Scientist: How does the starting minibinder sit on its target, a helix-turn-helix DNA binding domain protein?

Target sequence: MGTYMGGAMSVAELDDFARSGRATEVADWVIALNLKPHTHVLYMRMCRIARIEDREGIRLTLTREEADNLSRGDGSEALNELLGVGAITKVAAYRSGKVRFQIEIYPPEVRSLMGEYRQAAGMPVVSYT

Starting binder: MDALEILSILFPRFRRVYDRLVRAFARILKTNDPDDIRKYVRLKPEIRNVKREINDALDKLDYEDDD

This is the structural model for those sequences.
């Protein structure tokens, strides 16, 4: 219990979880939001398609038509809703009309806190020991 | 039922279980009571099960789109 009470997960377990970074993992906080059904569908299918790009994050590139097809509805509305809650962020827009998105595993407020922590401590995850 | 209809049922169910999980966790932080810890632990398999059902429905949706 002492080691266990020092954290529900060890540093090694947290690091393994973060490094696994499976693109198919859907963030629970996003699923729990009261979003339109086609927005939820788009997000989860984006998570399935997205790839881990080394230190750049979990990313994918979509056209308007692909977003419509994946959402089974209005892809632009779905993307705007996801952008609005911080579930995805826009990384780049290309002249071809493709847009590159990053999947955000953590809520915006958590991301800000982790960013400050990483800068101060040089660590991407919370350290417990 | 088609995949979209299934998902429409599952998303609200997931949210309800998730809200219970968050409240249970918040109670642990306030009380540090073994009973609250046990409630939290019981909810984890429930949330995993609903998430599994959602993923199964997404697999069905992917299959429908390929067809």
């Amino acid at each position: 219990m002492g080691t266990y009470m020092g954290g529900a997960m060890s540093v090694a377990e947290l690091d393994d979880f973060a490094r696994s970074g499976r693109a198919t993992e859907v963030a629970d906080w996003v699923i729990a939001l009261n979003l339109k059904p086609h927005t939820h569908v788009l997000y989860m299918r984006m998570c399935r398609i997205a790839r881990i790009e080394d230190r750049e994050g979990i990313r994918l590139t979509l056209t308007r038509e692909e977003a419509d097809n994946l959402s089974r509805g209005d892809g632009s509305e779905a993307l705007n809703e996801l952008l609005g809650v911080g579930a995805i962020t826009k990384v780049a827009a290309y002249r071809s009309g493709k847009v590159r998105f990053q999947i955000e595993i953590y809520p915006p407020e958590v991301r800000s806190l982790m960013g400050e922590y990483r800068q101060a401590a040089g660590m991407p995850v919370v350290s417990y020991t | 039922m088609d995949a979209l209809e299934i998902l429409s049922i599952l998303f609200p169910r997931f949210r309800r279980v998730y809200d219970r999980l968050v409240r249970a966790f918040a109670r642990i932080l306030k009380t540090n009571d073994p009973d609250d810890i046990r409630k939290y632990v019981r909810l984890k398999p429930e949330i995993r099960n609903v998430k599994r059902e959602i993923n199964d429905a997404l697999d069905k949706l992917d299959y429908e789109d390929d067809d």

Colleague: Every structure and outcome here is computed, and none comes from measurement. The 67-residue binder lays two helices against the target. On the first, Phe11, Phe14, Arg15 and Tyr18 cover a patch around target Ile31 and Ala32. On the second, Leu58 rests against target Met44, while Asp59, Asp62, Glu64 and Asp65 form salt bridges with a cluster of target arginines, Arg45, Arg48 and Arg72.

Scientist: Binder Asn55, on the second helix, hydrogen-bonds to target Arg48. Would Asn55 to Trp be a step backward?

Colleague: No, the prediction is more like standing still, so the starting design stays. Tryptophan lies against target Thr24, Val26, Met44 and Arg48 and hydrogen-bonds to Thr24. Those gains may be offset at target Arg48, which loses the hydrogen bonding and its contact with binder Leu58.

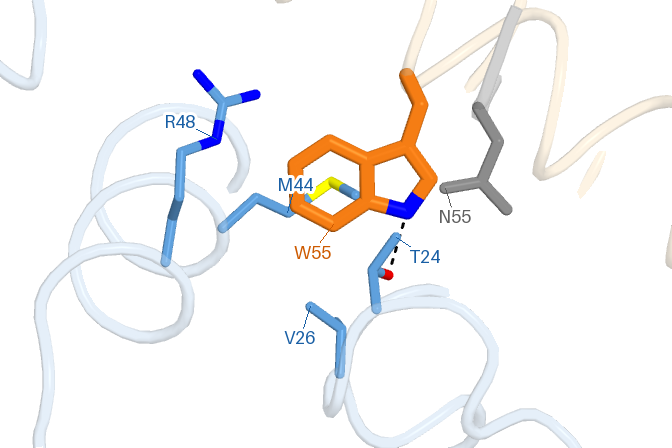
Asn55 to Trp, with the old side chain gray, the new one orange, and target Thr24, Val26, Met44 and Arg48 blue. The close-ups each come from a single predicted structure, whose polar contacts are dashed; the text counts only contacts that most of the models share.

Scientist: On the first helix, Leu4 touches target Arg72, and Phe11 sits against target Ile31, His40 and Met44. Would Leu4 to Glu with Phe11 to Tyr strengthen the grip?

Colleague: No, the predicted grip weakens, and the pair is dropped. No reliable pose emerges. Adding polar groups to a largely nonpolar contact may be costly, but neither mutation can be singled out.

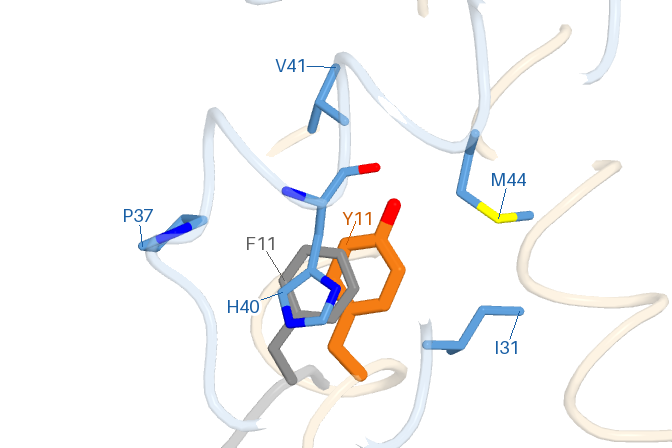
Phe11 to Tyr, with target Ile31, Pro37, His40, Val41 and Met44.

Scientist: Binder Lys51, on the second helix, forms a salt bridge with target Asp28 and hydrogen-bonds to the backbone of target Val26. I need a binder at least as good as the best design so far. Does Lys51 to Gly clear that bar?

Colleague: Yes, it is predicted to surpass it, and it is carried forward. Glycine only grazes target Ala23 and Thr24, and binder Asn55 loses a hydrogen bond to target Arg48. However, binder Phe14, Val22 and Leu61 gain contacts with target Thr24, Phe17 and Val41, respectively. Removing a long side chain probably lets the helices settle closer.

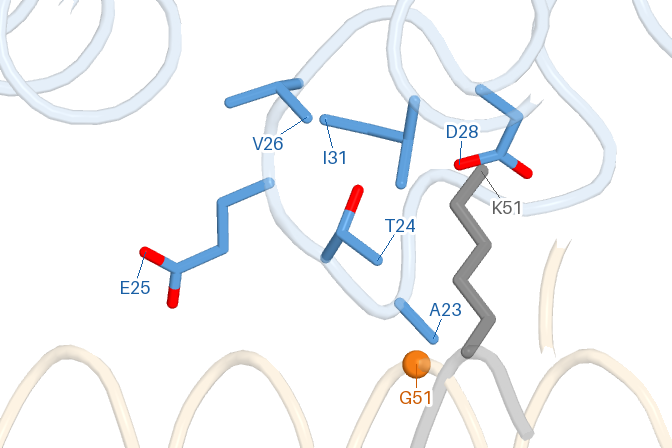
Lys51 to Gly, with target Ala23, Thr24, Val26 and Asp28.

Scientist: Further along that helix, Leu61 nestles against target Val41, Arg45 and Arg72. What verdict would you give Leu61 to Phe?

Colleague: Unfavourable; predicted binding drops sharply, so leucine stays. The ring keeps the same neighbours and adds a backbone hydrogen bond to target Arg45, which binder Leu58 now also touches. These contacts don't explain the loss.

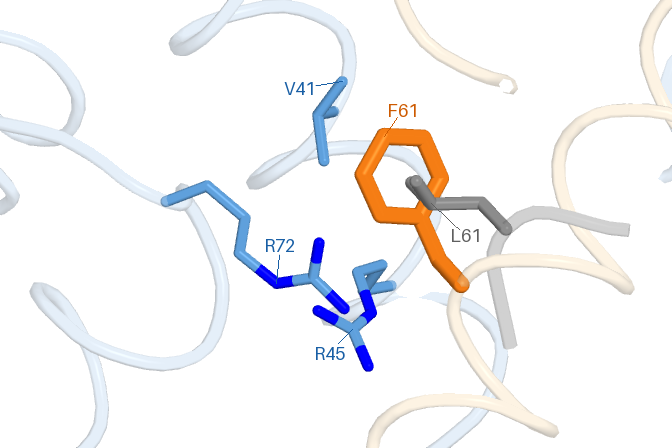
Leu61 to Phe, with target Val41, Arg45 and Arg72.

Scientist: Binder Leu4 now just brushes target Val41. Would Leu4 to Met be a step backward?

Colleague: No, it is a predicted step forward, and it is kept. Methionine reaches target Pro37, Val41 and Arg72. Binder Phe11 also gains contact with target Val41, and binder Arg15 hydrogen-bonds to the backbone of target Leu33. The longer, flexible side chain seems to fill space that branched leucine cannot.

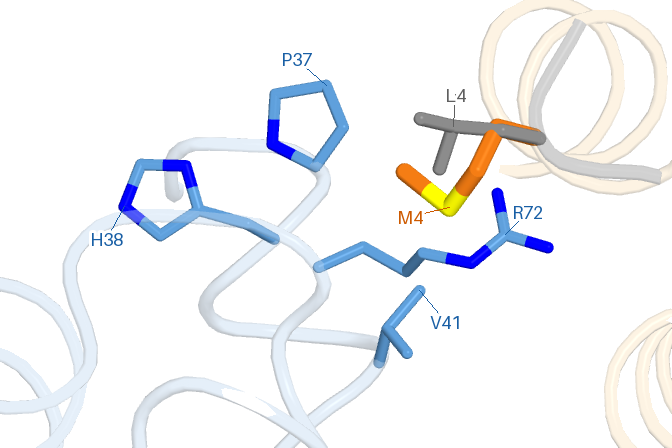
Leu4 to Met, with target Pro37, His38, Val41 and Arg72.

Scientist: The binder's own Arg48, on its second helix, has no lasting contact with the target. Would Arg48 to Ala strengthen the grip?

Colleague: No, computed binding stays roughly where it was, and arginine remains. Alanine only skims target Ala23, so there is apparently little to gain.

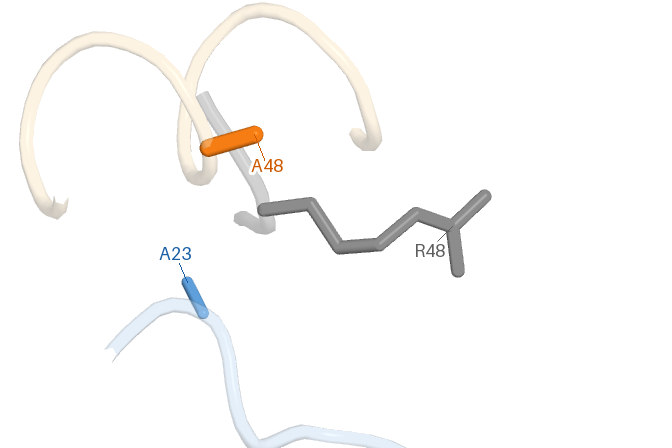
Binder Arg48 to Ala, with target Ala23.

Scientist: Binder Phe25, on the first helix, touches target Met9 and Phe17, while Asn55 retains a backbone hydrogen bond to target Arg48. Does Phe25 to Arg with Asn55 to Gln at least match the best design so far?

Colleague: Yes, the pair surpasses it in predicted binding, and both are kept. Arg25 holds on to target Phe17 but lets go of Met9. Gln55 lies against target Thr24 and Glu25, hydrogen-bonding to the Thr24 backbone and to target Arg48. Glutamine's extra reach plausibly helps it bridge the two, though this trial cannot divide the credit between the mutations.

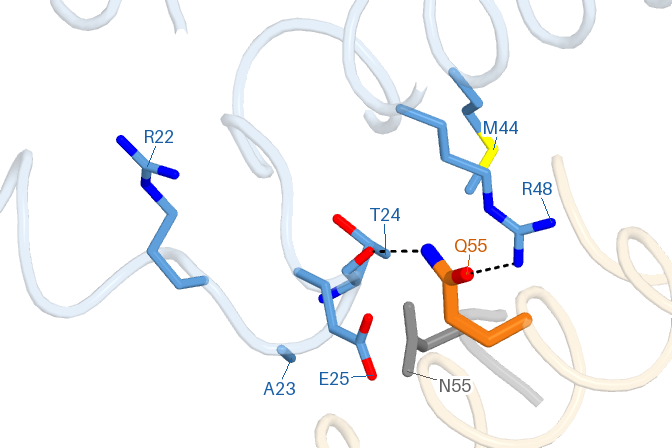
Asn55 to Gln, with target Thr24, Glu25, Met44 and Arg48.

Scientist: Binder Ile47, on the second helix, rests on target Ala23. What is your verdict on Ile47 to Leu?

Colleague: Neutral; modelled binding is flat, and isoleucine stays. Leucine lightly touches target Ala23 and Asp28, suggesting that this small contact tolerates either shape.

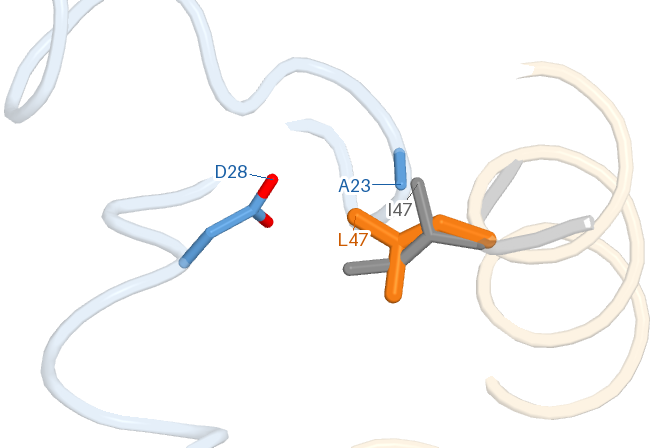
Ile47 to Leu, with target Ala23 and Asp28.

Scientist: In the current binder, Arg48 grazes target Ala23. Would Arg48 to Ala be a step backward in this setting?

Colleague: Yes, predicted binding worsens, so it is not adopted. Alanine makes no consistent contact. Losing so faint a touch hardly explains the result, but a mutation's effect can evidently depend on the rest of the design.

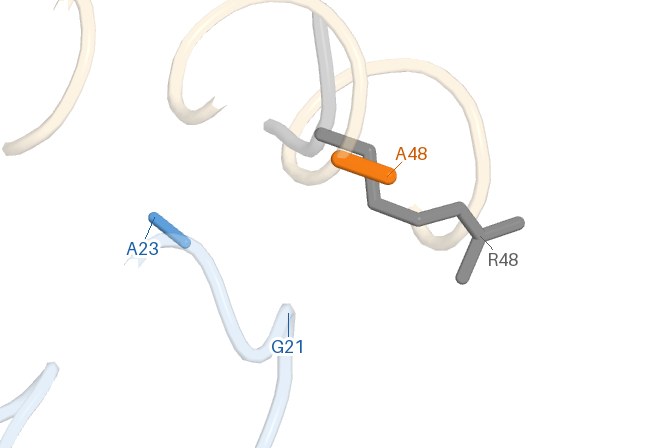
Binder Arg48 to Ala, with target Gly21 and Ala23.

Scientist: Binder Ser8, on the first helix, just reaches target Pro37. Would Ser8 to Ala tighten the grip?

Colleague: No, binding is expected to stay about the same, and serine remains. Alanine makes the same glancing contact, so the hydroxyl probably contributes little.

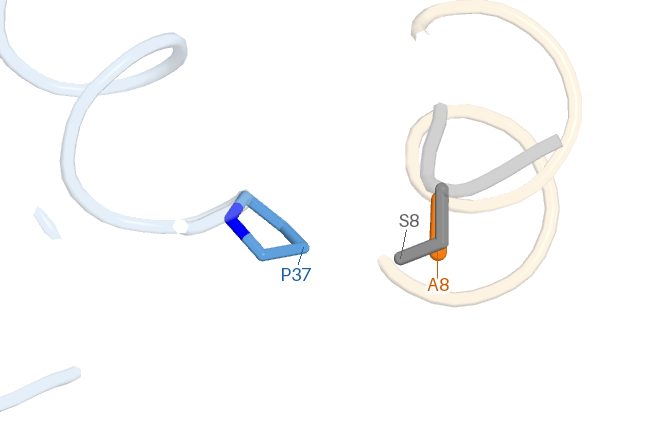
Ser8 to Ala, with target Pro37.

Scientist: Lys39 and Lys44, on the binder's second helix, make no stable target contact. Is Lys39 to Leu with Lys44 to Arg at least as good as the best design so far?

Colleague: Yes, it matches it in the prediction, without replacing it. Binder Phe14 picks up target Ala23, but neither new side chain engages the target, which probably explains the tie.

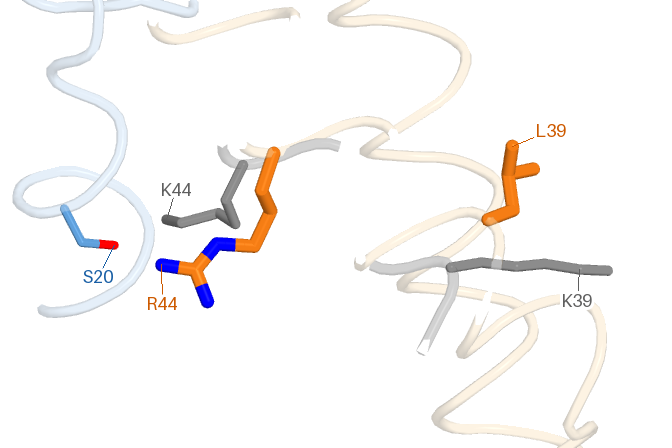
Lys39 to Leu and Lys44 to Arg, with target Ser20.

Scientist: Binder Gly51 sits just within reach of target Ala23 and Thr24. How would you judge Gly51 to Asp?

Colleague: Unfavourable; computed binding falls steeply, and glycine stays. Aspartate brushes target Arg22 and Thr24, and the binder shifts. Its Phe14 loses target Thr24 and Ala32, and its Ile47 loses target Ala23. Since positive lysine and negative aspartate both trail glycine, limited room is a likelier explanation than charge alone.

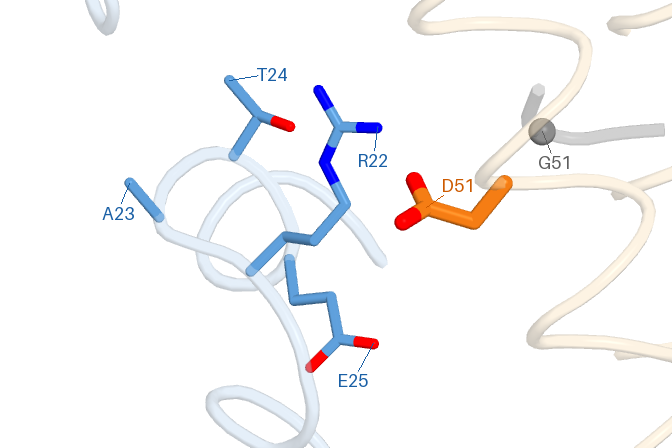
Gly51 to Asp, with target Arg22, Ala23, Thr24 and Glu25.

Scientist: Binder Arg15 lies against target Ala32 and Asn34, hydrogen-bonding to Asn34 and the Leu33 backbone. Binder Leu61 still meets target Val41, Arg45 and Arg72. Would Arg15 to Lys with Leu61 to Phe be a step backward?

Colleague: Yes, predicted binding worsens greatly, and both are discarded. There is no dependable pose to inspect. Leu61 to Phe is already very costly alone, so the effect of lysine remains unknown.

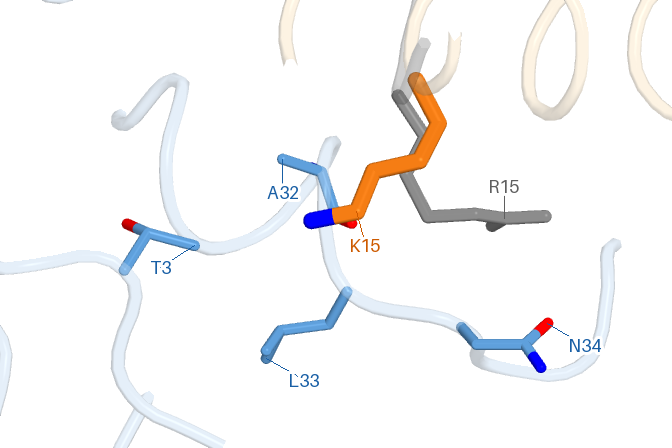
Arg15 to Lys, with the variant laid onto the earlier design's pose beside target Thr3, Ala32, Leu33 and Asn34.

Scientist: Binder Lys44 has no settled target contact, and binder Arg48 skims target Ala23. Would Lys44 to Arg with Arg48 to Ala strengthen the grip?

Colleague: No, the modelled grip weakens, and neither is kept. Contacts at both positions hardly change, though binder Arg15 loses its hydrogen bond to the backbone of target Leu33. The result agrees with Arg48 to Ala alone in this design, but the mechanism is unclear.

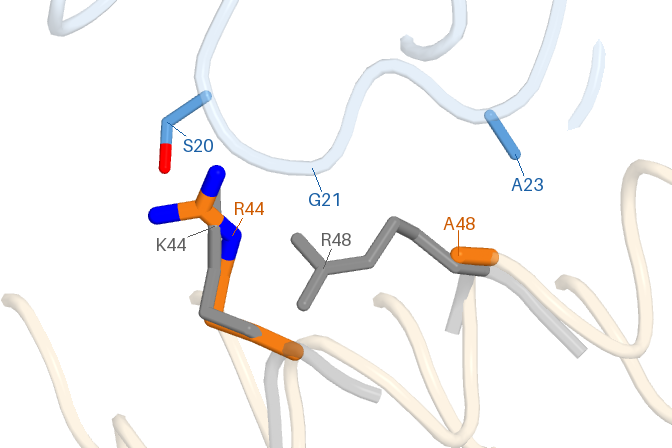
Binder Lys44 to Arg and Arg48 to Ala, with target Ser20, Gly21 and Ala23.

Scientist: Ile9, on the binder's first helix, has no regular partner on the target. Does Ile9 to Glu meet the bar set by the best design so far?

Colleague: Yes, it is predicted to match it, though isoleucine is retained. Binder Ser8 settles against target Pro37, while the glutamate stays off the interface, where water can presumably accommodate its charge.

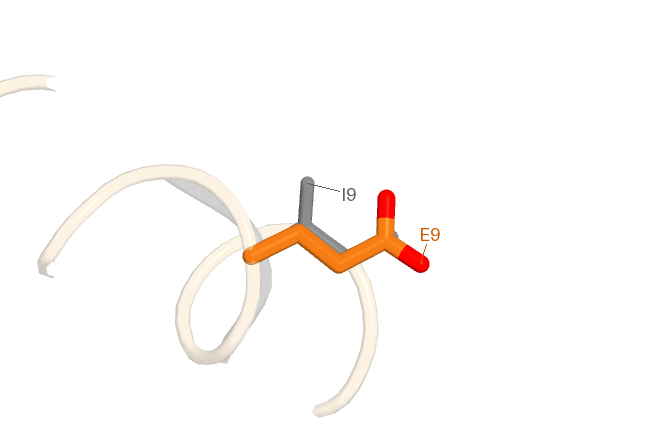
Ile9 to Glu, with no target residue close enough to draw.

Scientist: Binder Phe14 spans target Thr24, Asp28, Ile31 and Ala32, and binder Ile47 touches target Ala23. What verdict would you give Phe14 to Leu with Ile47 to Met?

Colleague: Unfavourable; predicted binding goes far down, and the pair is dropped. Met47 reaches target Gly21, Ala23 and Asp28, but Leu14 keeps only target Ile31. Binder Met4 and Phe11 both lose target Pro37, and Phe11 also loses target Ile31. Removing the broad ring may loosen the first helix, although methionine could share the blame.

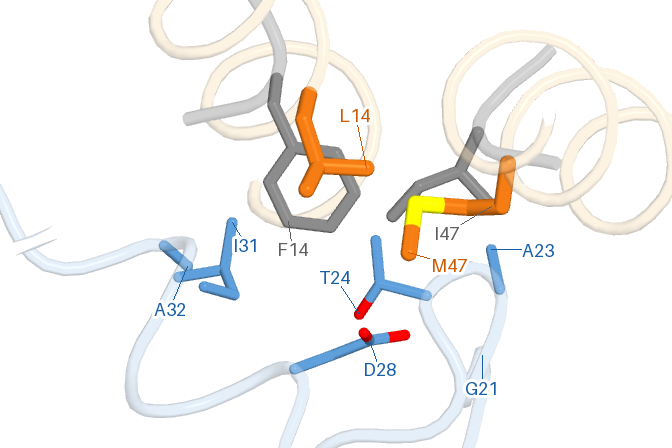
Phe14 to Leu and Ile47 to Met, with target Gly21, Ala23, Thr24, Asp28, Ile31 and Ala32.

Scientist: Binder Val17, on the first helix, makes no persistent target contact. Would Val17 to Ile set the binder back?

Colleague: No, it amounts to standing still in the prediction, so valine stays. Isoleucine doesn't engage the target either, and its extra carbon likely has nothing to bind.

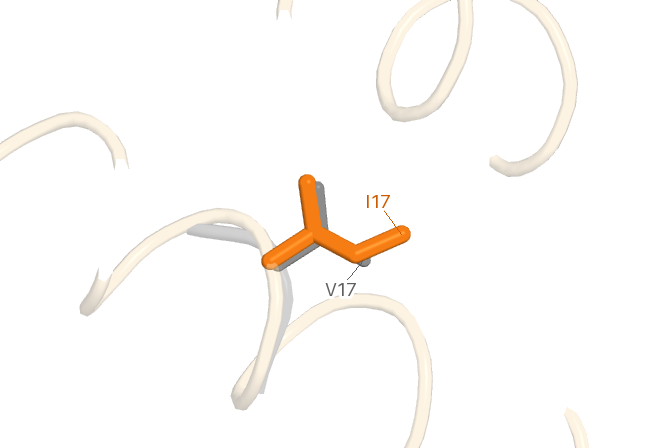
Val17 to Ile, with the old binder laid onto the new pose and no target residue near enough to draw.

Scientist: Binder Gln55 touches target Thr24 and Glu25 and hydrogen-bonds to the target's Thr24 backbone and Arg48. Would Gln55 to Tyr strengthen the grip?

Colleague: No, it is expected to weaken it, and glutamine stays. Tyrosine lies against target Thr24, Glu25 and Met44 and hydrogen-bonds to the target backbone at Glu25 and Val26. Like tryptophan, it lacks the bond to target Arg48, which suggests that glutamine's bridge is worth more than added ring surface.

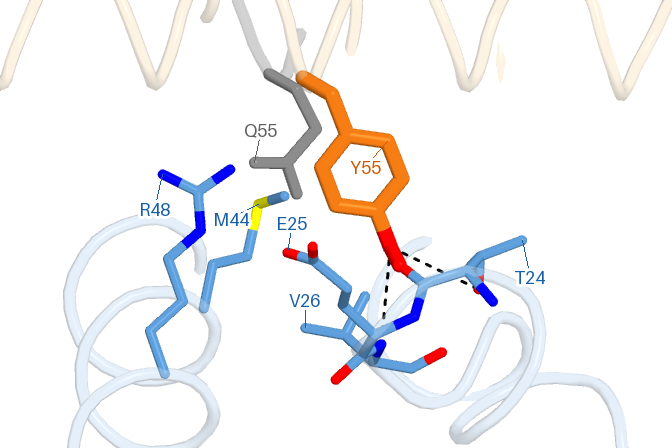
Gln55 to Tyr, with target Thr24, Glu25, Val26, Met44 and Arg48.

Scientist: Binder Tyr18, on the first helix, covers target Thr3, Asp28, Trp29 and Ala32. I need something no worse than the best design so far. Does Tyr18 to Met qualify?

Colleague: No, its predicted binding falls short, so tyrosine stays. Methionine touches only target Phe17 and Ala32. Binder Val22 gains target Tyr4, while binder Ile47 loses target Ala23. A slender chain probably cannot cover this patch as a flat ring does.

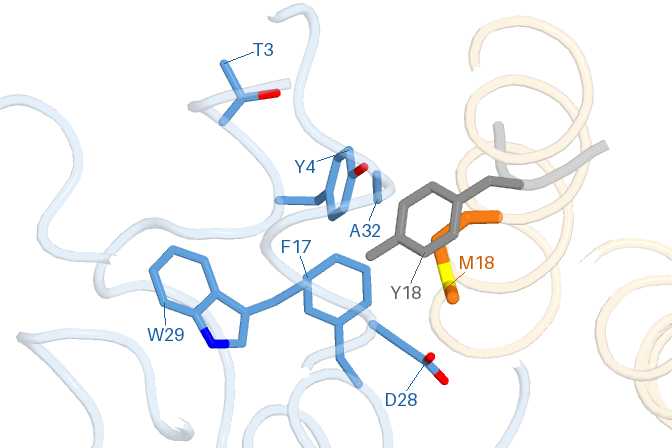
Tyr18 to Met, with target Thr3, Tyr4, Phe17, Asp28, Trp29 and Ala32.

Scientist: Which design comes out best overall?

Colleague: The one carrying Leu4 to Met, Phe25 to Arg, Lys51 to Gly and Asn55 to Gln. It is predicted to bind far better than the start, and its interface is modelled with confidence.

Final binder: MDAMEILSILFPRFRRVYDRLVRARARILKTNDPDDIRKYVRLKPEIRNVGREIQDALDKLDYEDDD

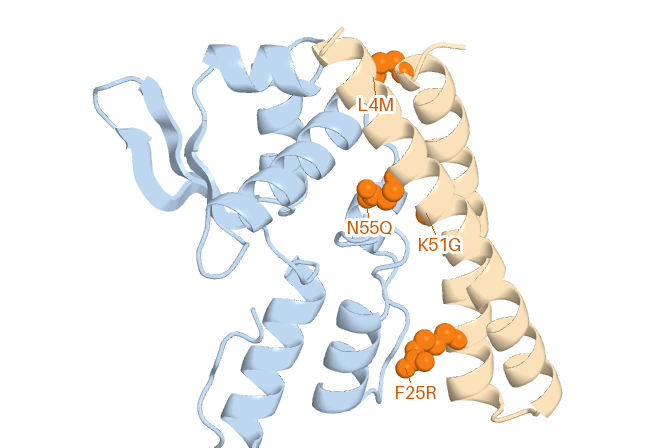
The whole final complex, with the target pale blue, the binder pale orange, and side chains that differ from the start as orange spheres.

Scientist: So what does this target want from a binder?

Colleague: On the binder's first helix, the predictions favour broad, mostly nonpolar coverage. Flexible Met4 reaches target Pro37 and Val41, while aromatic Phe11, Phe14 and Tyr18 cover the surface around target Ile31 and Ala32. Binder Arg15 adds hydrogen bonds to target Leu33 and Asn34.

On the second helix, they favour tiny glycine at 51 and a polar side chain at 55 long enough to link target Thr24 and Arg48, although glutamine's gain over asparagine is seen only alongside binder Arg25. Binder Leu58 and Leu61 supply nonpolar contact, and Asp59, Asp62 and Asp65 pair with the target's arginines, though no trial tests those acids.

The predictions argue against lysine or aspartate at binder position 51, phenylalanine at 61, tyrosine at 55, giving up the first helix's rings at 14 or 18, and trimming binder Arg48 in the final design. The mutations tried at binder positions 8, 9, 17, 39 and 44, at or beyond the edge of the interface, offer no predicted gain.